Tuning a nanobody against bacterial heme oxygenase

The target is a bacterial heme oxygenase, with this sequence: MSQADQSTMVVAMSRFVVANGMGEQVRAAFLDRPHFVDQARGFVRMEVLIPHDQPAEFWLMTWWTDEDSFRTWHRGHTFRDSHAGIPRGLKLDPKQTSLRMFNQLCR

The starting binder is a nanobody of 119 residues: EVQLVESGGGLVQAGGSLRLFCAASGFPVGIHAMAWLRQAPGKRREWVALITYKGRTYYAKSVKDRFTISRDNAKNTVSLQMNSLKPEDTAIYFCAKLSLYNPFEFASWGQGTQVTVSS

Predicted starting complex, target first:
Amino acid sequence: MSQADQSTMVVAMSRFVVANGMGEQVRAAFLDRPHFVDQARGFVRMEVLIPHDQPAEFWLMTWWTDEDSFRTWHRGHTFRDSHAGIPRGLKLDPKQTSLRMFNQLCR
Amino acid sequence: EVQLVESGGGLVQAGGSLRLFCAASGFPVGIHAMAWLRQAPGKRREWVALITYKGRTYYAKSVKDRFTISRDNAKNTVSLQMNSLKPEDTAIYFCAKLSLYNPFEFASWGQGTQVTVSS
């Protein structure tokens, strides 16, 4: 992407459904979140959306100045294989999660 | 490395009290939402209590007014005070960290500690 597109931001949309009946508790935790992602390089803002009729479904929208900034942050916060032996129980249902990247066309 | 270790479980008579502890390492408990969950034999794991980053607390209806979640930032621990225990509180209890900035690492939890309430 050229520097001539400086008005265009990258948006990451993560959709997930909270299992184990903890949807309302996750909502409360988001309302009180510590905003640590705000300090990531290239981070612009985050918005959390909840469908009107699906209280355990979350759309986590993050805006970034460039895709590499998002990828760096995302890689550094992926909790895969480094925690082998941690019991399952509250993990998101992988069949109901997705990540989608967007170029911002306009405001 | 994130690690959570639950302790304080045991056998107690109905009406009794017990205090569970969750020792955390690899992250500070005071800047994350923390939760207690439980799983009874043959049942699905259910939430019990939640403490948010700002310190607000939430409880399942079945334990409200009997259980109290708290945390000690100096010791990096989360506790669950359980009063007026009932046989239906018998379960393995798990401490969990909720990660709200990476949806693919939504929670981490320990091995659990057994609580058995005899009638």

Residues are numbered sequentially along each chain, not by an antibody scheme. On one side of the site, the nanobody's CDR2 loop meets a target helix carrying Gln25, Ala28 and Asp32, and the loop just after it. Its CDR3 loop lies against a largely hydrophobic surface that includes the target's Phe16, Val18, Val26, Phe30 and Trp73, while framework residues cover the target loop around Leu90.

All structures here are computed, and each mutation's effect is inferred from a prediction of the interface rather than measured.

The first variant makes two mutations in CDR3: phenylalanine 104 to glutamate and alanine 107 to leucine. Phe104 rests against the target's His74 and Leu99, and Ala107 against its Leu90. The pair is predicted to boost binding, and the variant becomes the running best. The new side chains make little contact, with Glu104 grazing target Thr97 and Leu107 grazing target Met22. The nanobody shifts, however, so that its Tyr53 and Tyr101 reach target Arg33 while its Asn102 leaves target His77. The gain may come from this repositioning, and neither mutation can be credited alone.

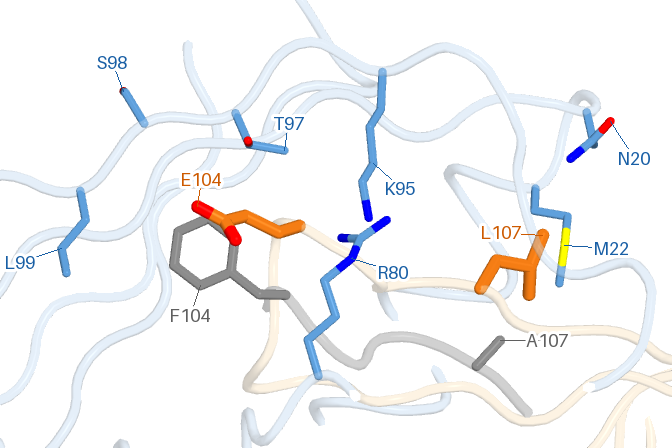
Phenylalanine 104 to glutamate and alanine 107 to leucine near target Met22, Thr97 and Leu99, with old side chains gray, new ones orange and target residues blue. Each close-up shows one of several predicted models, with close polar atoms joined by dashes; the discussion ignores those that don't recur across predictions.

Next comes tyrosine 101 to phenylalanine, also in CDR3. Tyr101 sits among the target's Phe30, Arg33, Met46, Leu60 and Trp73, with hydrogen bonds to Arg33 and the backbone of Pro34. Predicted binding is weaker, so the tyrosine stays. Phe101 only brushes target Pro34 and Trp73, which suggests that the hydroxyl helps seat the ring in this pose.

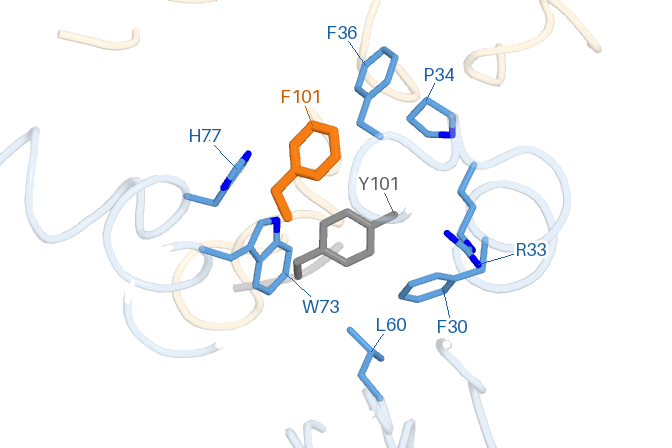
Tyrosine 101 to phenylalanine, with target Phe30, Arg33, Pro34 and Trp73.

Another CDR3 variant combines asparagine 102 to phenylalanine with glutamate 105 to glutamine. Asn102 touches target Thr78, and Glu105 forms a salt bridge with target Lys91. The combination is computed to be unfavorable and is dropped. The nanobody moves, with Phe102 spreading over the target's Trp73, His74, His77 and Thr78, and Gln105 also meeting Thr78. The lost salt bridge or the altered pose may outweigh the added packing, but the two mutations cannot be separated here.

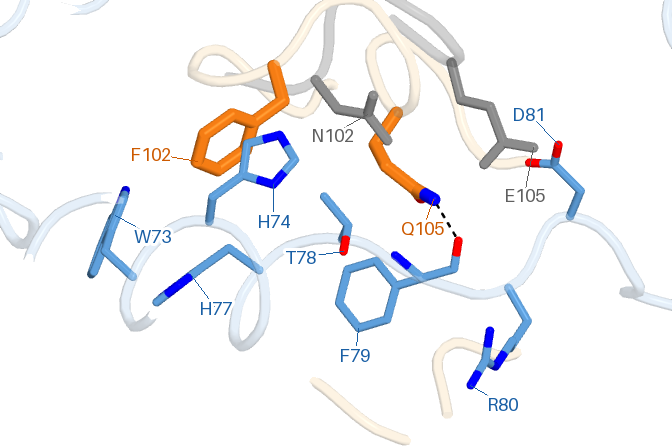
Asparagine 102 to phenylalanine and glutamate 105 to glutamine, with target Trp73, His74, His77 and Thr78.

In CDR2, tyrosine 53 to leucine replaces a ring that lies across the target's Asp32, Arg33, Pro34 and Phe36. Predicted binding is greatly reduced, and the running best stands. The variant has no reliable placement on the target, so its contacts cannot be read. A branched side chain may be a poor substitute for a flat ring on this surface.

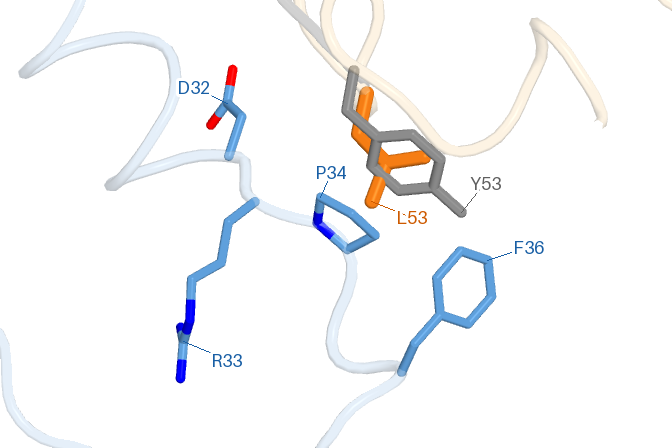
Tyrosine 53 to leucine, with target Asp32, Arg33, Pro34 and Phe36.

Leucine 100 to phenylalanine enlarges a CDR3 residue that nestles against target Ala29 and Phe30. This is predicted to diminish binding, and leucine is retained. Phe100 keeps both partners and adds target Arg33, but the neighboring Tyr101 loses its hold on target Arg33 and Met46. The larger ring seems to disturb its neighbor, at a cost that new contacts elsewhere, with target Val37 and Phe30, do not repay.

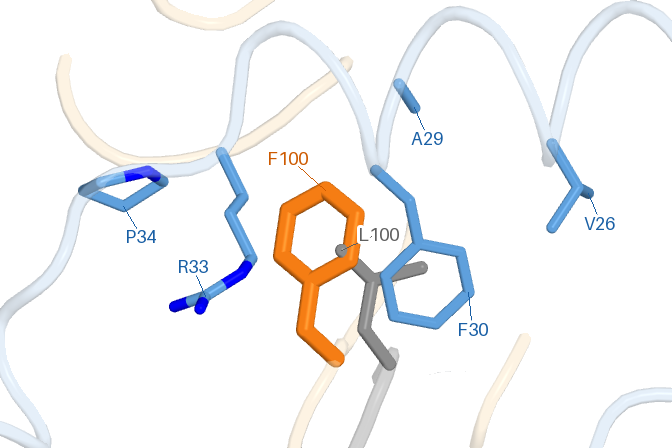
Leucine 100 to phenylalanine, with target Ala29, Phe30 and Arg33.

Lysine 54 to tyrosine changes a CDR2 residue that leans on target Asp32. The mutation is computed to be strongly unfavorable and is not kept. No dependable pose emerges. A flexible, positively charged side chain plausibly suits the acidic Asp32 better than a bulky neutral ring does.

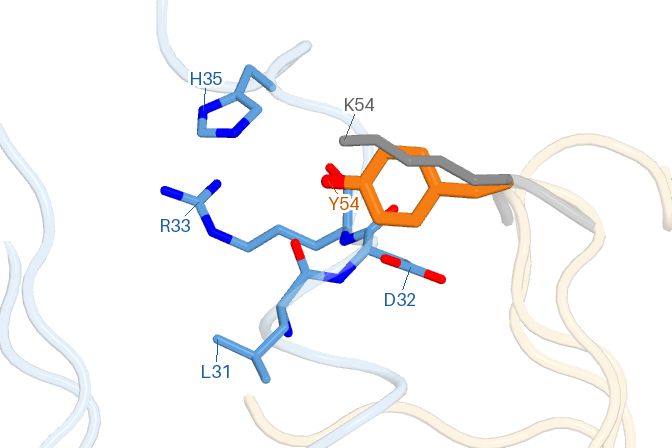
Lysine 54 to tyrosine, laid onto the earlier design's pose, with target Leu31, Asp32, Arg33 and His35.

Tyrosine 53 to isoleucine returns to the ring that covers target Asp32, Arg33, Pro34 and Phe36. Predicted binding is much weaker, leaving the running best as it is. As with leucine, the complex is too uncertain to interpret. Hydrophobic character alone appears insufficient at this position.

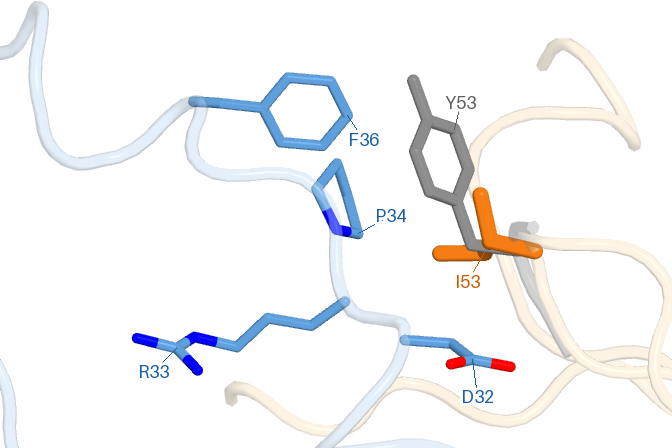
Tyrosine 53 to isoleucine, with target Asp32, Arg33, Pro34 and Phe36.

Tyrosine 53 to phenylalanine removes the hydroxyl from the same ring, on the same target patch. Predicted binding is improved, and Phe53 joins the running best. It stays on target Asp32, Arg33 and Pro34, though no longer on Phe36. Over in CDR3, Pro103 gains packing and a backbone hydrogen bond with target Leu92, and Tyr101 trades target Arg33 for His77, so its hydrogen bond to Arg33 looks dispensable. The ring seems to be what position 53 needs, and the benefit may come partly from the way CDR3 settles.

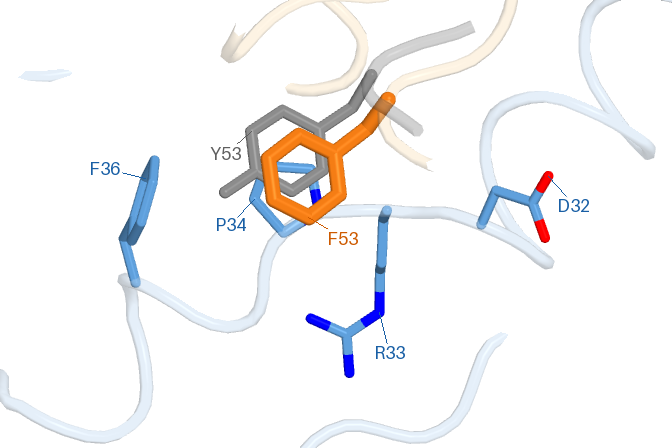
Tyrosine 53 to phenylalanine, with target Asp32, Arg33, Pro34 and Phe36.

The next variant pairs phenylalanine 53 to leucine with glutamate 104 to aspartate. Phe53 covers target Asp32, Arg33 and Pro34, while Glu104 now makes salt bridges with target Arg80 and Lys91. Together the mutations are predicted to diminish binding sharply, and neither is carried forward. Leu53 holds only target Pro34, and the shorter Asp104 scarcely reaches target Lys91. The earlier leucine result makes the missing ring a likely contributor, though the lost salt bridges may matter too.

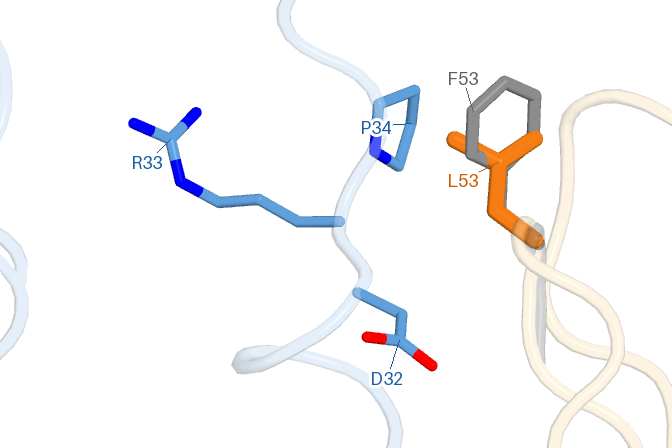
Phenylalanine 53 to leucine, with target Asp32, Arg33 and Pro34.

Leucine 107 to threonine alters a residue that by now lies against target Leu90 and shares a backbone hydrogen bond with it. Predicted binding is far weaker, so Leu107 remains. Thr107 makes only glancing contact with target Ile86, the nanobody shifts, and its Pro103 loses the hydrogen bond to target Leu92. A smaller, more polar side chain probably anchors CDR3 less well along this hydrophobic loop.

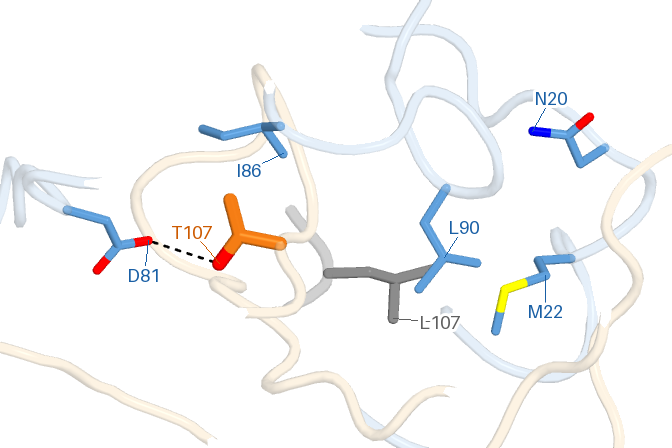
Leucine 107 to threonine, with target Met22, Ile86 and Leu90.

Serine 99 to asparagine changes a CDR3 residue with no consistent partner on the target. The mutation is computed to be favorable, and this variant becomes the running best. Asn99 has no lasting target contact either, and the only other difference is that the nanobody's Glu105 leaves target Ile86. The contacts do not explain the gain, although an effect on the loop's own shape is possible.

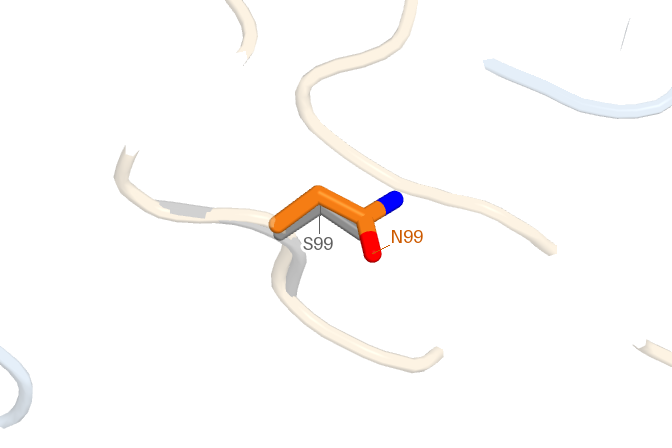
Serine 99 to asparagine, with no target residue close enough to be drawn.

Glutamate 104 to proline replaces the acid that pairs with target Lys91. Predicted binding is greatly reduced, and glutamate stays. Pro104 finds no stable contact, and the adjacent Pro103 loses both its packing and its hydrogen bond with target Leu92. The nanobody's Glu105 takes over the salt bridge, so the cost may owe more to proline's constraint on the backbone than to the missing charge.

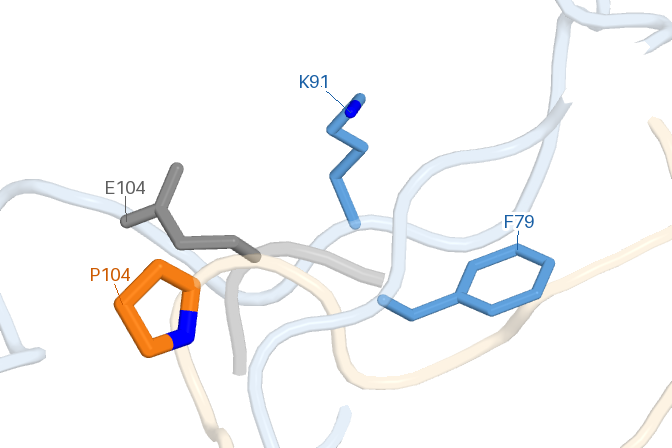
Glutamate 104 to proline, with target Phe79 and Lys91.

Leucine 100 to lysine puts a charged side chain at the position facing target Ala29 and Phe30. This is computed to be highly unfavorable and is set aside. The variant cannot be placed with confidence. The likely difficulty is burying a charge against two nonpolar residues.

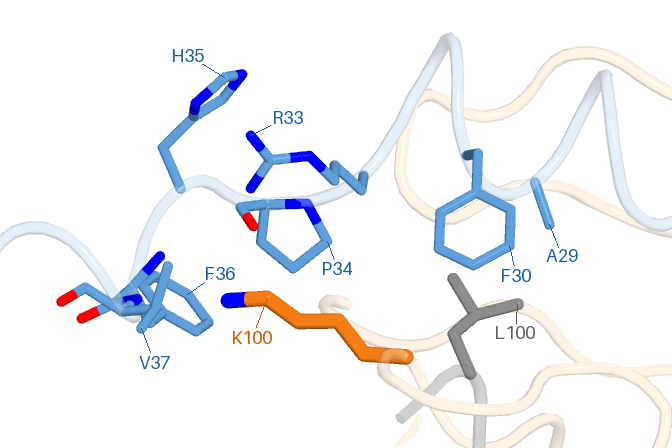
Leucine 100 to lysine, laid onto the earlier design's pose, with target Ala29, Phe30 and Arg33.

Phenylalanine 106 to tyrosine adds a hydroxyl to a CDR3 ring surrounded by the target's Phe16, Val18, Val26 and Leu92. Phe106 also shares a backbone hydrogen bond with target Leu90. Predicted binding is much weaker, and phenylalanine is kept. Tyr106 hydrogen bonds to target Asn20 and the backbone of Ala19, but leaves Phe16 and Val26. The nanobody's Pro103 and Glu104 also lose their links to target Leu92 and Lys91. The hydroxyl seems to draw the ring out of its hydrophobic seat toward polar partners, taking the loop along.

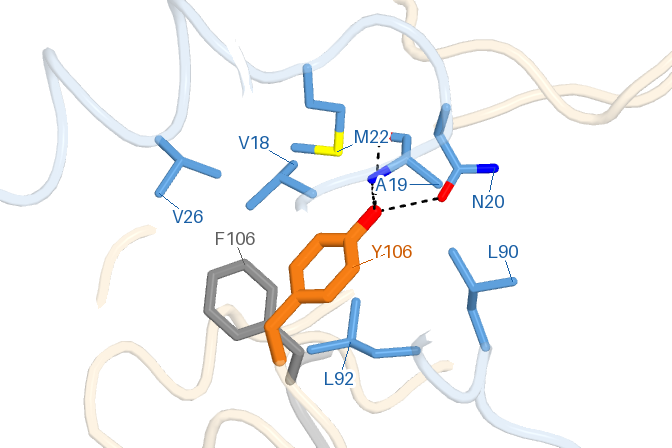
Phenylalanine 106 to tyrosine, with target Val18, Ala19, Asn20, Val26 and Leu92.

Tyrosine 101 to proline replaces the ring now lodged among target Phe30, Met46, Leu60, Trp73 and His77. The mutation is predicted to diminish binding severely and is discarded. There is no trustworthy pose to inspect, but proline is too small to fill the same space and may also bend the loop.

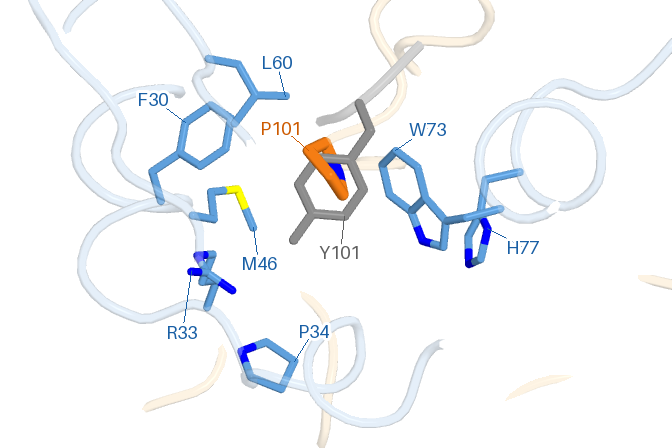
Tyrosine 101 to proline, with target Phe30, Met46, Leu60, Trp73 and His77.

Lysine 54 to glutamate reverses the charge of the side chain resting on target Asp32. Predicted binding is far weaker, so the running best keeps lysine. Glu54 still touches Asp32, and the nanobody's Phe53 even gains contact with target Arg33. With the packing preserved, repulsion between the two acids is the likeliest explanation.

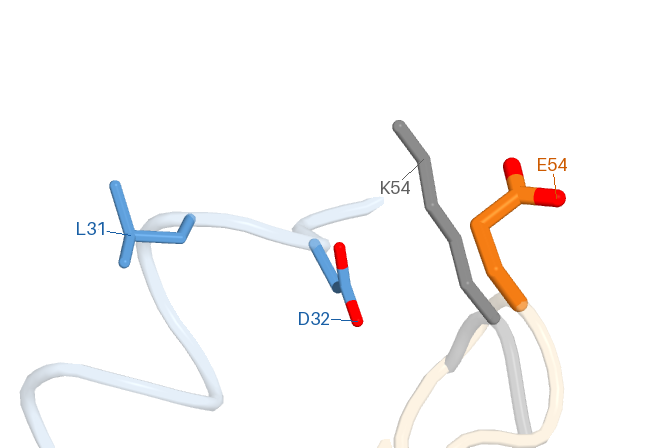
Lysine 54 to glutamate, with target Leu31 and Asp32.

Glutamate 105 to aspartate shortens a side chain that now only skims the target's Phe79, Arg88, Gly89 and Leu90. Predicted binding is essentially unchanged, and Glu105 is retained. Asp105 lightly touches target Gly89 and Leu90, so the length of this loosely engaged acid appears to matter little.

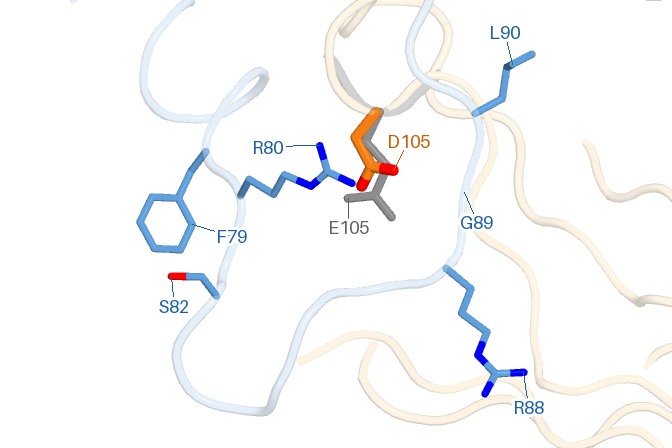
Glutamate 105 to aspartate, with target Phe79, Arg88, Gly89 and Leu90.

The best design overall carries tyrosine 53 to phenylalanine, serine 99 to asparagine, phenylalanine 104 to glutamate and alanine 107 to leucine. Its predicted binding is much stronger than that of the starting nanobody, and its interface is modelled with confidence.

Its sequence is: EVQLVESGGGLVQAGGSLRLFCAASGFPVGIHAMAWLRQAPGKRREWVALITFKGRTYYAKSVKDRFTISRDNAKNTVSLQMNSLKPEDTAIYFCAKLNLYNPEEFLSWGQGTQVTVSS

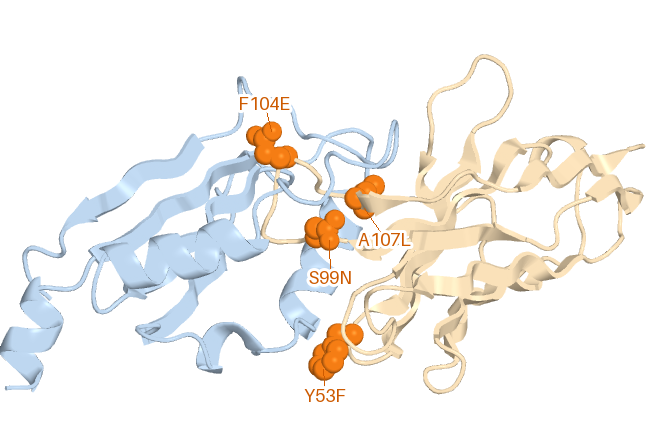
The whole final complex, with the target pale blue, the nanobody pale orange and the side chains that differ from the start as orange spheres.

Against this target, the predictions favor a CDR3 with closely fitted hydrophobic anchors: leucine at 100 on target Ala29 and Phe30, tyrosine at 101 among target Phe30, Met46, Leu60 and Trp73, and phenylalanine at 106 against target Phe16, Val18 and Val26. They also favor a close fit along the target loop from Arg88 to Leu92, where the nanobody's Pro103, Phe106, Leu107 and Trp109 make backbone hydrogen bonds and its Glu104 pairs with target Lys91. Asparagine is preferred to serine at 99 for reasons the contacts leave open, and either acid serves at 105.

In CDR2, the predictions favor an aromatic ring at 53, with phenylalanine ahead of tyrosine, and lysine at 54 beside target Asp32, which the nanobody's Thr52 and Arg56 also engage. They argue against branched aliphatic side chains at 53, an acid or tyrosine at 54, extra bulk or a positive charge at 100, proline at 101 or 104, and threonine at 107. Even a single hydroxyl has to be judged by its surroundings: predicted binding is stronger with it at 101 and without it at 53 and 106.